The target is Nephrocystin-3 from Astrocoeniina, possibly a single domain of it.

Target sequence: MPIYRERLVDHPFTATILNNLSNNHRDLGEFDHAENYARQALDIRLELLADHRDTIKSLFDLGMALKANGKFREAKGFLELCKTMQEKVVNDKTLVKKTEEELRDVNRLLEMEQLQGVAKVCALF

Starting nanobody, numbered sequentially along the chain: QVQLVESGGGLVQPGGSLRLSCAASGFTLSDANMYWVRQAPGKGPEWLSHMMRKNGNKKYTDSVKGRFTISRDNAKNTLYLQMNSLKPDDTAVYYCVALLKGPTWLVYWGQGTQVTVSS

In silico complex, binder last:
């Protein structure tokens, strides 16, 4: 991968490979790797000024990797940004609905973290 | 501490103008792709415009193209949205969003500023 990436660093094909690797590692429960690959794919696509469809997909996939890696506040930021652009570029109601569902779940997980913190403080009394 | 603070919202008549400001702290604006997003009552959030960090390229959604202008003042570390020919449909909370390049990419949202276009 590193030698391969070095030769193809400015090529859209490299970003597609990295995004696919991210999804594969997420499916395997390797969440740090999934996040790392999704971040690399986003970096390439933003540096190449790729079309908005590809950038939206990278924002979504990074949001999903962050969620899987327990980084819910970061995941929320990426998923919210990606959602703002989906209706202009993505003509797929299933993806829009999935992003809405994932945001509801991330918000619930953030609320649970906050409530667990309060319960812990209350237990000290 | 990265922070984005929007200001300049308010009540304006149809056809009027407003300039929104987004003061950034904790990072240099030229290190981020910057976005303007709005959320109207009862609707989902809508991307309006962005400015790319690397080349400063600007892009607008069709509904605001020609009426809104994104710009930045690097000396003041502030992003702007000049809004002209405002319509009642522009009524929304307006957010500044930063996609910041550091050791890794991070997304930060401002708190929002209300814009109301009404007679």
């Amino acid at each position: 991968m590193p030698i391969y990436r070095e030769r193809l660093v400015d090529h859209p094909f490299t970003a597609t490979i990295l995004n696919n690797l991210s999804n594969n590692h997420r499916d395997l429960g390797e969440f740090d790797h999934a996040e790392n690959y999704a971040r690399q794919a986003l970096d390439i696509r933003l540096e190449l000024l790729a079309d908005h469809r590809d950038t939206i997909k990278s924002l979504f996939d990074l949001g999903m990797a962050l969620k899987a890696n327990g980084k819910f506040r970061e995941a929320k930021g990426f998923l919210e940004l990606c959602k703002t652009m989906q209706e202009k570029v993505v003509n797929d109601k299933t993806l829009v609905k999935k992003t809405e569902e994932e945001l509801r779940d991330v918000n619930r997980l953030l609320e649970m973290e906050q409530l667990q913190g309060v319960a812990k403080v209350c237990a000290l009394f | 501490q990265v922070q984005l603070v929007e200001s300049g919202g308010g009540l304006v008549q149809p056809g009027g103008s407003l300039r929104l400001s987004c003061a950034a702290s904790g990072f240099t604006l030229s290190d981020a792709n910057m976005y303007w997003v709005r959320q109207a009552p009862g609707k989902g959030p809508e991307w309006l415009s962005h400015m790319m960090r690397k080349n400063g390229n600007k892009k607008y959604t069709d509904s605001v193209k020609g009426r809104f202008t994104i710009s930045r003042d690097n000396a003041k570390n502030t992003l702007y949205l000049q809004m002209n020919s405002l319509k009642p449909d522009d009524t929304a909370v307006y957010y500044c969003v930063a996609l910041l390049k550091g050791p890794t990419w991070l997304v930060y949202w401002g708190q929002g500023t209300q814009v109301t276009v009404s007679s």

All structures and binding outcomes described here are computed, not measured.

The first round makes the substitution Leu106Asn in the nanobody's CDR3. The starting design has no reliable pose, so the leucine has no assignable partners. The change is predicted to strengthen binding, and the variant becomes the incumbent. Asn106 only grazes the target's Arg39, Glu74 and Phe78, contacts too light to explain the gain.

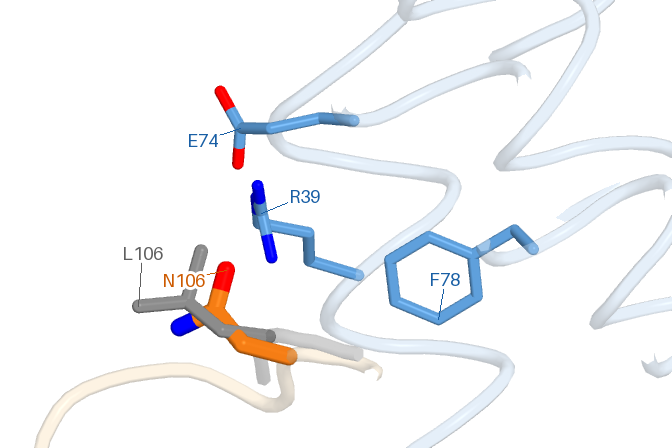
Leu106Asn beside the target's Arg39, Glu74 and Phe78, with the old side chain gray, the new one orange and target residues blue. The close-ups each come from a single predicted structure, whose polar contacts are dashed; the description keeps to bonds found in a majority of the models.

Leu99Trp alters a CDR3 residue that packs against the target's Leu46 and Leu81. It is expected to hurt badly and is discarded. The model no longer places the nanobody with confidence, probably because the indole is too bulky for this hydrophobic site.

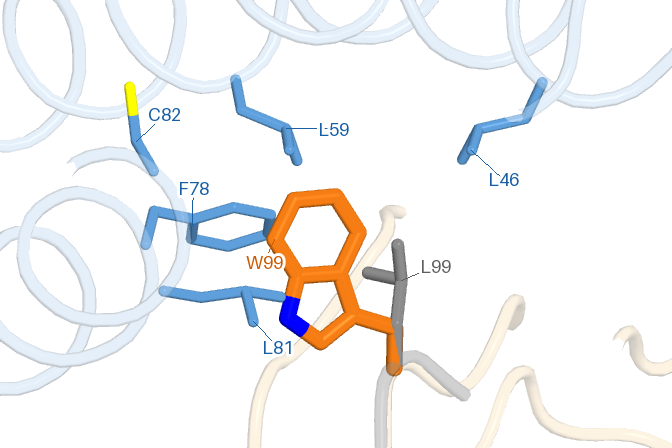
Leu99Trp laid onto the earlier pose, with the target's Leu46, Leu59, Phe78, Leu81 and Cys82.

The next round pairs Lys54Arg in CDR2 with Thr104Tyr in CDR3. The lysine forms a salt bridge with the target's Glu47, and the threonine rests against its Arg39. The pair underperforms in silico and is dropped. Tyr104 still meets Arg39, but Arg54 finds no lasting partner despite keeping the charge. The lost bridge is a plausible cause, though neither substitution is tested alone.

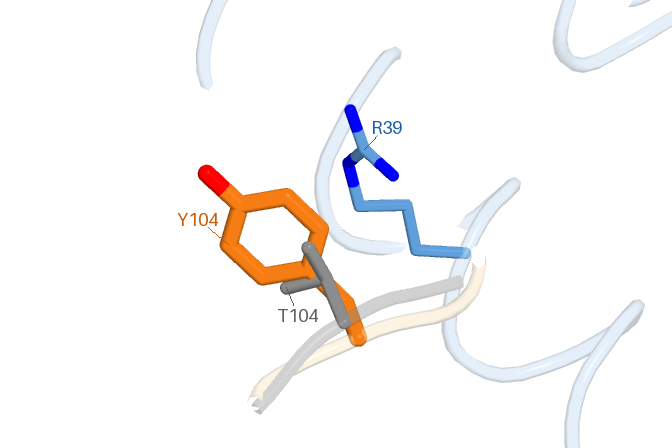
Thr104Tyr beside the target's Arg39.

Asn33Arg and Leu99Ala come together. Asn33, in CDR1, brushes the target's Leu46, while Leu99 lies against both Leu46 and Leu81. Predicted binding weakens sharply, and the incumbent stays. No dependable pose remains. A long, charged side chain near a leucine could be responsible, as could the cavity left by alanine.

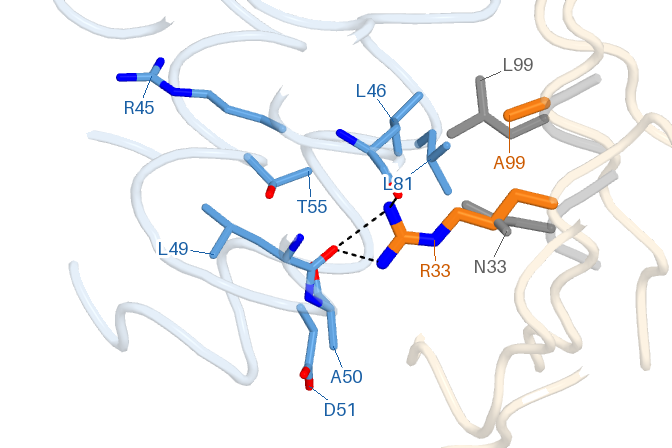
Asn33Arg and Leu99Ala among the target's Arg45, Leu46, Leu49, Ala50, Asp51, Thr55 and Leu81.

Leu99Ile replaces the same contact with the target's Leu46 and Leu81 by an isomer. It is expected to reduce affinity greatly and is rejected. The pose again becomes uncertain. Isoleucine matches leucine in size and hydrophobicity but branches nearer the backbone, which suggests that this site selects for shape.

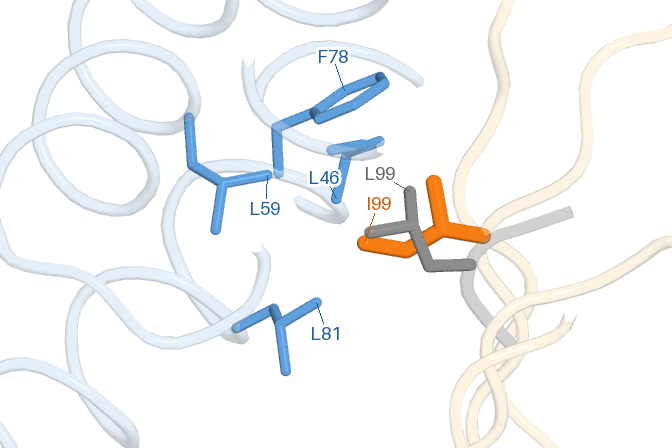
Leu99Ile with the target's Leu46, Leu59, Phe78 and Leu81.

Asn33Val revisits the CDR1 position that skims the target's Leu46. This variant outperforms the incumbent by a wide margin in silico and takes its place. Val33 itself still makes only glancing contact with Leu46, and the visible changes lie elsewhere. The nanobody's framework Trp47 now packs on the target's His52 and Met85 and forms a backbone-to-backbone hydrogen bond with its Thr84. The nanobody's Glu46 and Trp47 stop packing on the target's Lys88, and its His50 leaves the target's Asp51. A small nonpolar residue may let the whole binding face settle more favorably.

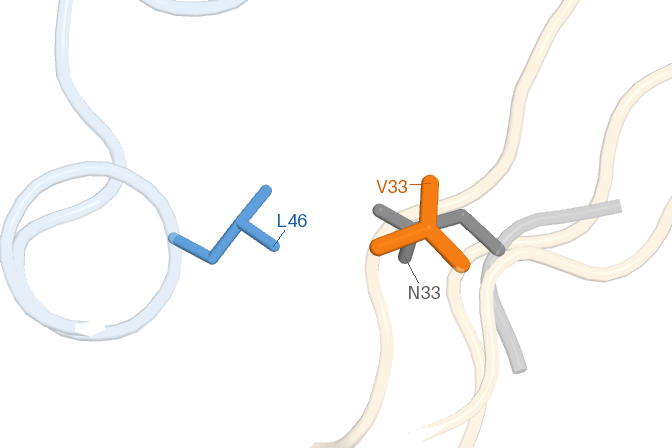
Asn33Val beside the target's Leu46.

Lys59Leu and Lys101Glu change two lysines at once. Lys59, in CDR2, leans on the target's His52, and Lys101, in CDR3, forms a salt bridge with its Asp43. The combination is predicted to weaken binding severely and is set aside. It yields no trustworthy pose. Glutamate would put a negative charge beside the target's acidic Asp43 and Glu47, so repulsion is likely, but the share due to Lys59Leu is unknown.

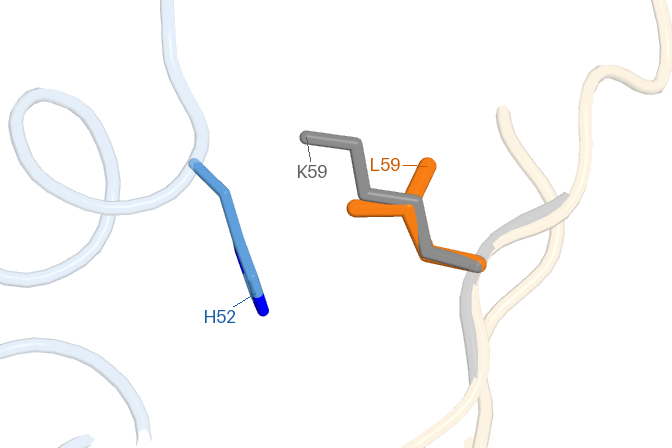
Lys59Leu laid onto the earlier pose, with the target's His52.

Thr28Ala in CDR1 is combined with Thr104His in CDR3. Thr28 has no persistent contact with the target, whereas Thr104 now both packs against and hydrogen-bonds to the target's Arg39. Together they are expected to enhance affinity, and both enter the incumbent. Ala28 also has no steady partner, and His104 keeps the packing without the hydrogen bond. An imidazole can lie flat against a guanidinium group, but the contacts do not account for the gain, and neither substitution can take the credit alone.

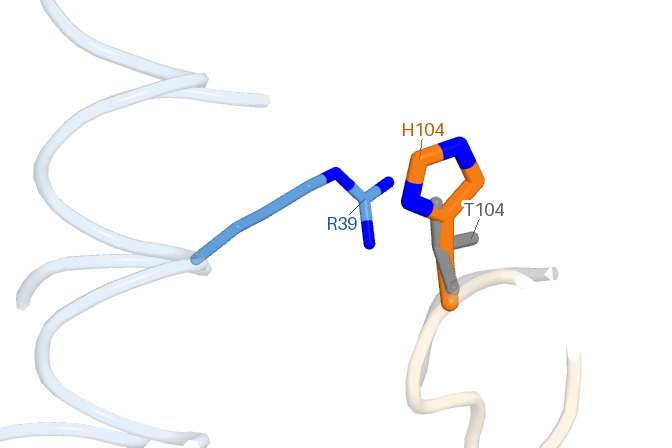
Thr104His beside the target's Arg39.

Trp105Tyr exchanges one aromatic residue for another in CDR3. The tryptophan packs against the target's Leu42, Asp43 and Leu46, hydrogen-bonds to Asp43, and makes a backbone hydrogen bond to Arg39. The variant underperforms heavily in silico and is not kept. Tyr105 retains the backbone bond and the packing on Asp43 and Leu46, but loses Leu42 and the bond to Asp43. Farther away, the nanobody's Trp47 and His50 release the target's His52, and its Leu99 loses a contact with the target's Leu59. New contacts with the target's Ala50, Asp51 and Thr84 apparently do not compensate. The indole's breadth and its hydrogen-bond donor probably both matter.

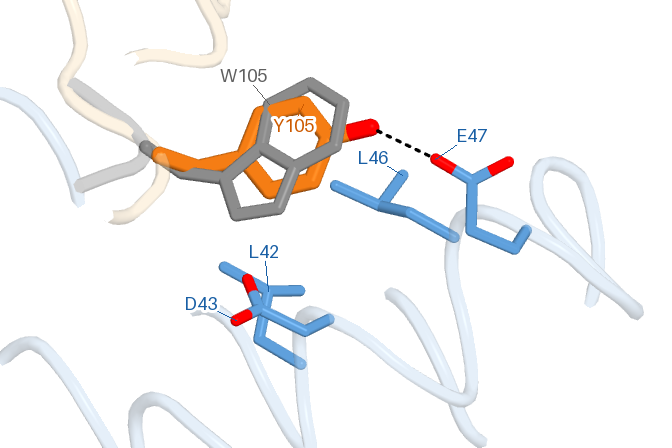
Trp105Tyr with the target's Leu42, Asp43, Leu46 and Glu47.

His50Ser and Arg53Lys both fall in CDR2, where the histidine packs on the target's His52 and the arginine forms a salt bridge with its Glu47. A large drop in affinity is expected, so the incumbent stands. Lys53 preserves the bridge, but Ser50 merely brushes the target's Asp51. The nanobody's Trp47 also loses the target's His52, and its Lys101 loses a bridge to Glu47. Reduced packing around His52 may be the main cost, although the two substitutions cannot be separated.

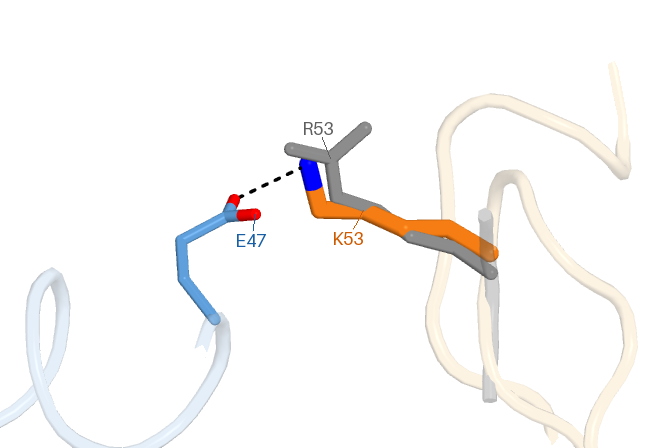
Arg53Lys beside the target's Glu47.

Asn106Met lengthens a CDR3 side chain that lightly touches the target's Glu74 and Phe78. Predicted binding is essentially unchanged, and asparagine stays. Met106 packs against Glu74, but a nonpolar chain probably gains little from lying beside an acidic residue.

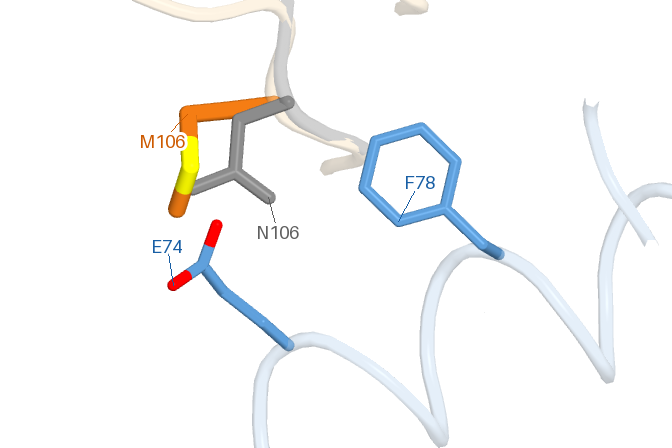
Asn106Met with the target's Glu74 and Phe78.

Lys54Gly accompanies Trp105Met. Lys54 bridges to the target's Glu47, while Trp105 covers its Leu42, Asp43 and Leu46 and hydrogen-bonds to Asp43 and Arg39. The pair is expected to hurt considerably and is abandoned. Gly54 makes no stable contact. Met105 keeps the backbone bond and the packing on Leu42 and Asp43, and it reaches the target's Phe78, but it gives up Leu46 and the bond to Asp43. As with tyrosine, contacts with the target's His52 and Leu59 vanish while others form at Ala50 and Asp51. The recurrence suggests that Trp105 helps hold the whole nanobody in position, though the missing salt bridge may also contribute.

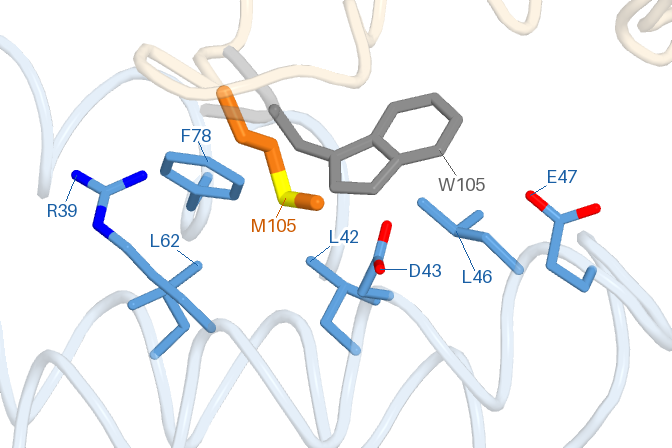
Trp105Met among the target's Arg39, Leu42, Asp43, Leu46, Glu47, Leu62 and Phe78.

Asn106Val puts a branched side chain where asparagine skims the target's Glu74 and Phe78. It performs on a par with the incumbent in silico and is not adopted. Val106 just reaches Phe78, and the nanobody's Leu99 slips off the target's Leu59 at no evident cost. Position 106 appears to be peripheral.

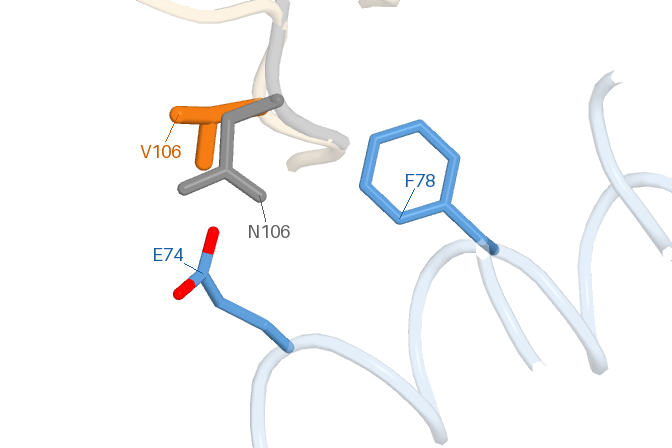
Asn106Val with the target's Glu74 and Phe78.

Tyr35Gly removes a CDR1 ring that lies against the target's Leu81 and Met85. The substitution is predicted to weaken binding drastically and is rejected. The complex has no well-defined pose, presumably because glycine leaves this hydrophobic patch uncovered.

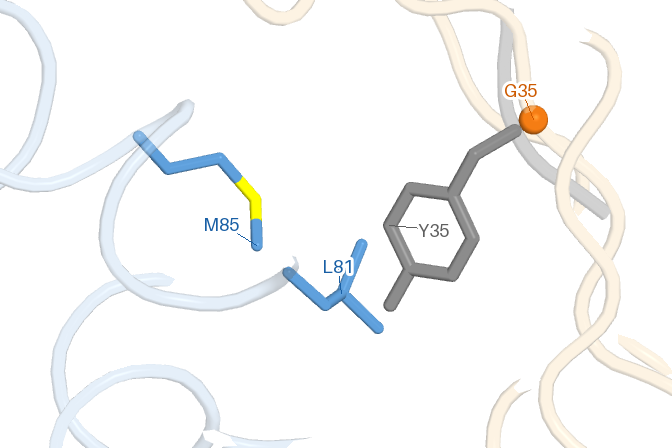
Tyr35Gly laid onto the earlier pose, with the target's Leu81 and Met85.

Tyr35Asn places a small amide at the same contact with the target's Leu81 and Met85. It too falls far short in silico, and tyrosine remains. Once more the nanobody cannot be placed reliably. Taken with glycine, the result suggests that the site needs the broad nonpolar face of the ring.

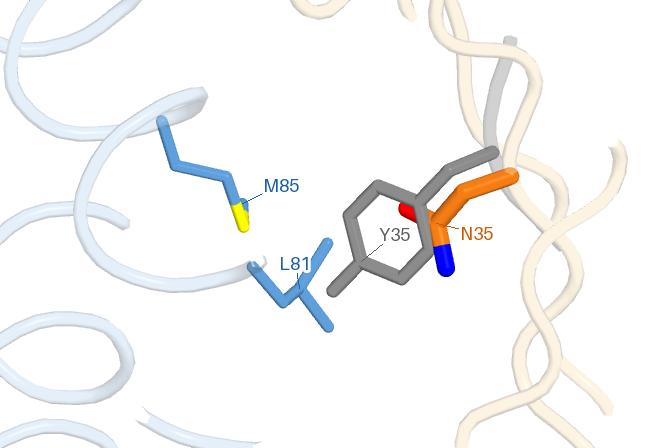
Tyr35Asn with the target's Leu81 and Met85.

Met52Thr shortens a CDR2 residue that packs on the target's loop residue Leu49. It is expected to reduce affinity steeply and is dropped. Thr52 holds no steady contact, and the nanobody's Trp47 and His50 both lose the target's His52, although its Pro45 gains the target's Thr84 and its Leu99 regains Leu81. Methionine's reach probably secures this edge of the interface.

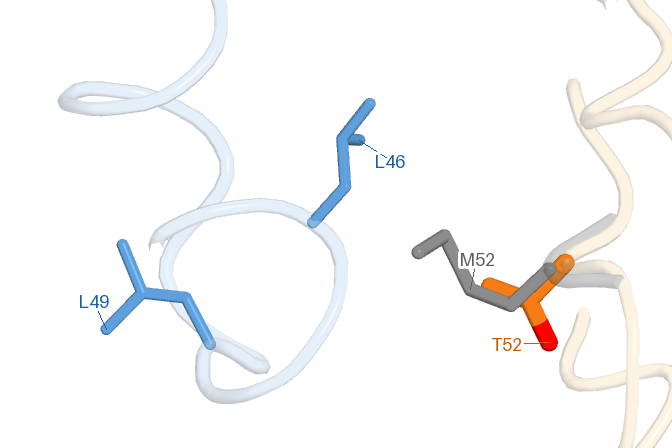
Met52Thr with the target's Leu46 and Leu49.

Asn106Trp brings a large ring to the position that grazes the target's Glu74 and Phe78. The substitution is expected to hurt, and the incumbent is retained. Trp106 packs on Glu74, and the nanobody's Leu99 picks up the target's Leu81. These added contacts do not explain the decline, though the indole may be too large to sit comfortably here.

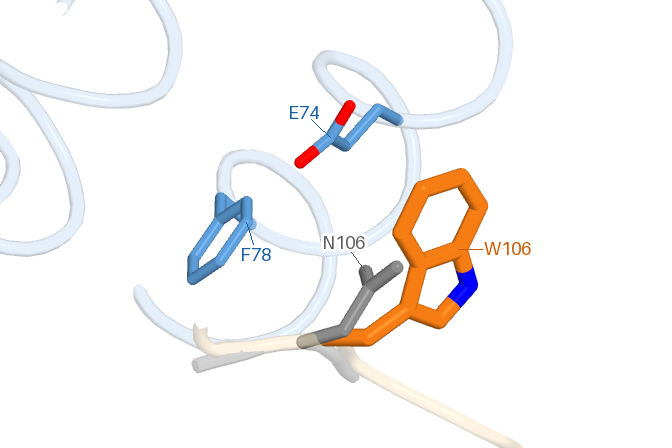
Asn106Trp with the target's Glu74 and Phe78.

The best design overall carries Thr28Ala, Asn33Val, Thr104His and Leu106Asn. It is predicted to bind far more strongly than the starting nanobody, and its interface is modelled with confidence.

Final sequence: QVQLVESGGGLVQPGGSLRLSCAASGFALSDAVMYWVRQAPGKGPEWLSHMMRKNGNKKYTDSVKGRFTISRDNAKNTLYLQMNSLKPDDTAVYYCVALLKGPHWNVYWGQGTQVTVSS

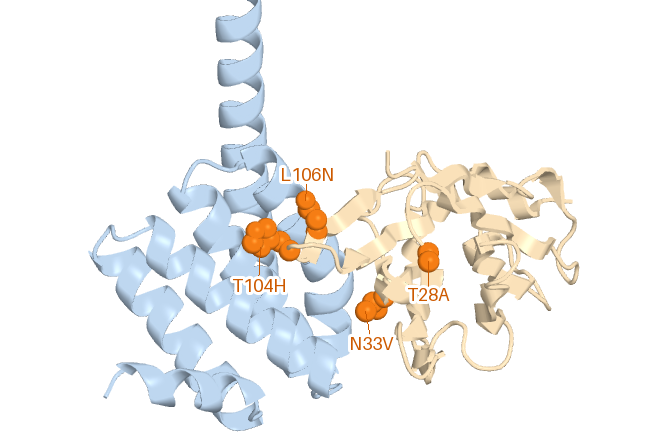
The final complex, with the target pale blue, the nanobody pale orange and the side chains that differ from the start as orange spheres.

The predictions favor a binder that covers this mostly helical surface with well-fitted hydrophobic side chains. The nanobody's Trp105 lies on the target's Leu42 and Leu46 and hydrogen-bonds to Asp43 and Arg39. Its Leu99 meets the target's Leu46 and Leu59, its Tyr35 covers Leu81 and Met85, and its Met52 reaches Leu49. Every replacement tried at these four binder positions is strongly disfavored, even conservative ones.

Positive charge appears to suit the target's acidic patch, where the nanobody's Arg53, Lys54 and Lys101 bridge to Glu47 and Lys101 also bridges to Asp43. The target's His52 is enclosed by the nanobody's Trp47, His50 and Lys59, and several of the poorest variants loosen that packing. Evidence for these charged and ring contacts is less direct, coming from paired substitutions or distant shifts. Untested contacts complete the modelled interface: the nanobody's Val37, Trp47, Val107 and Trp109 line the target from Gly77 to Val89, and its Glu46 pairs with the target's Lys88.

At the margins, the predictions favor valine at binder position 33 and accept histidine at 104 alongside alanine at 28. Position 106 takes asparagine, methionine or valine about equally, and does less well with leucine or tryptophan. The predictions argue against shrinking or reshaping the hydrophobic anchors, against acidic residues facing the target's Asp43 and Glu47, and against assuming that an added contact will improve predicted affinity.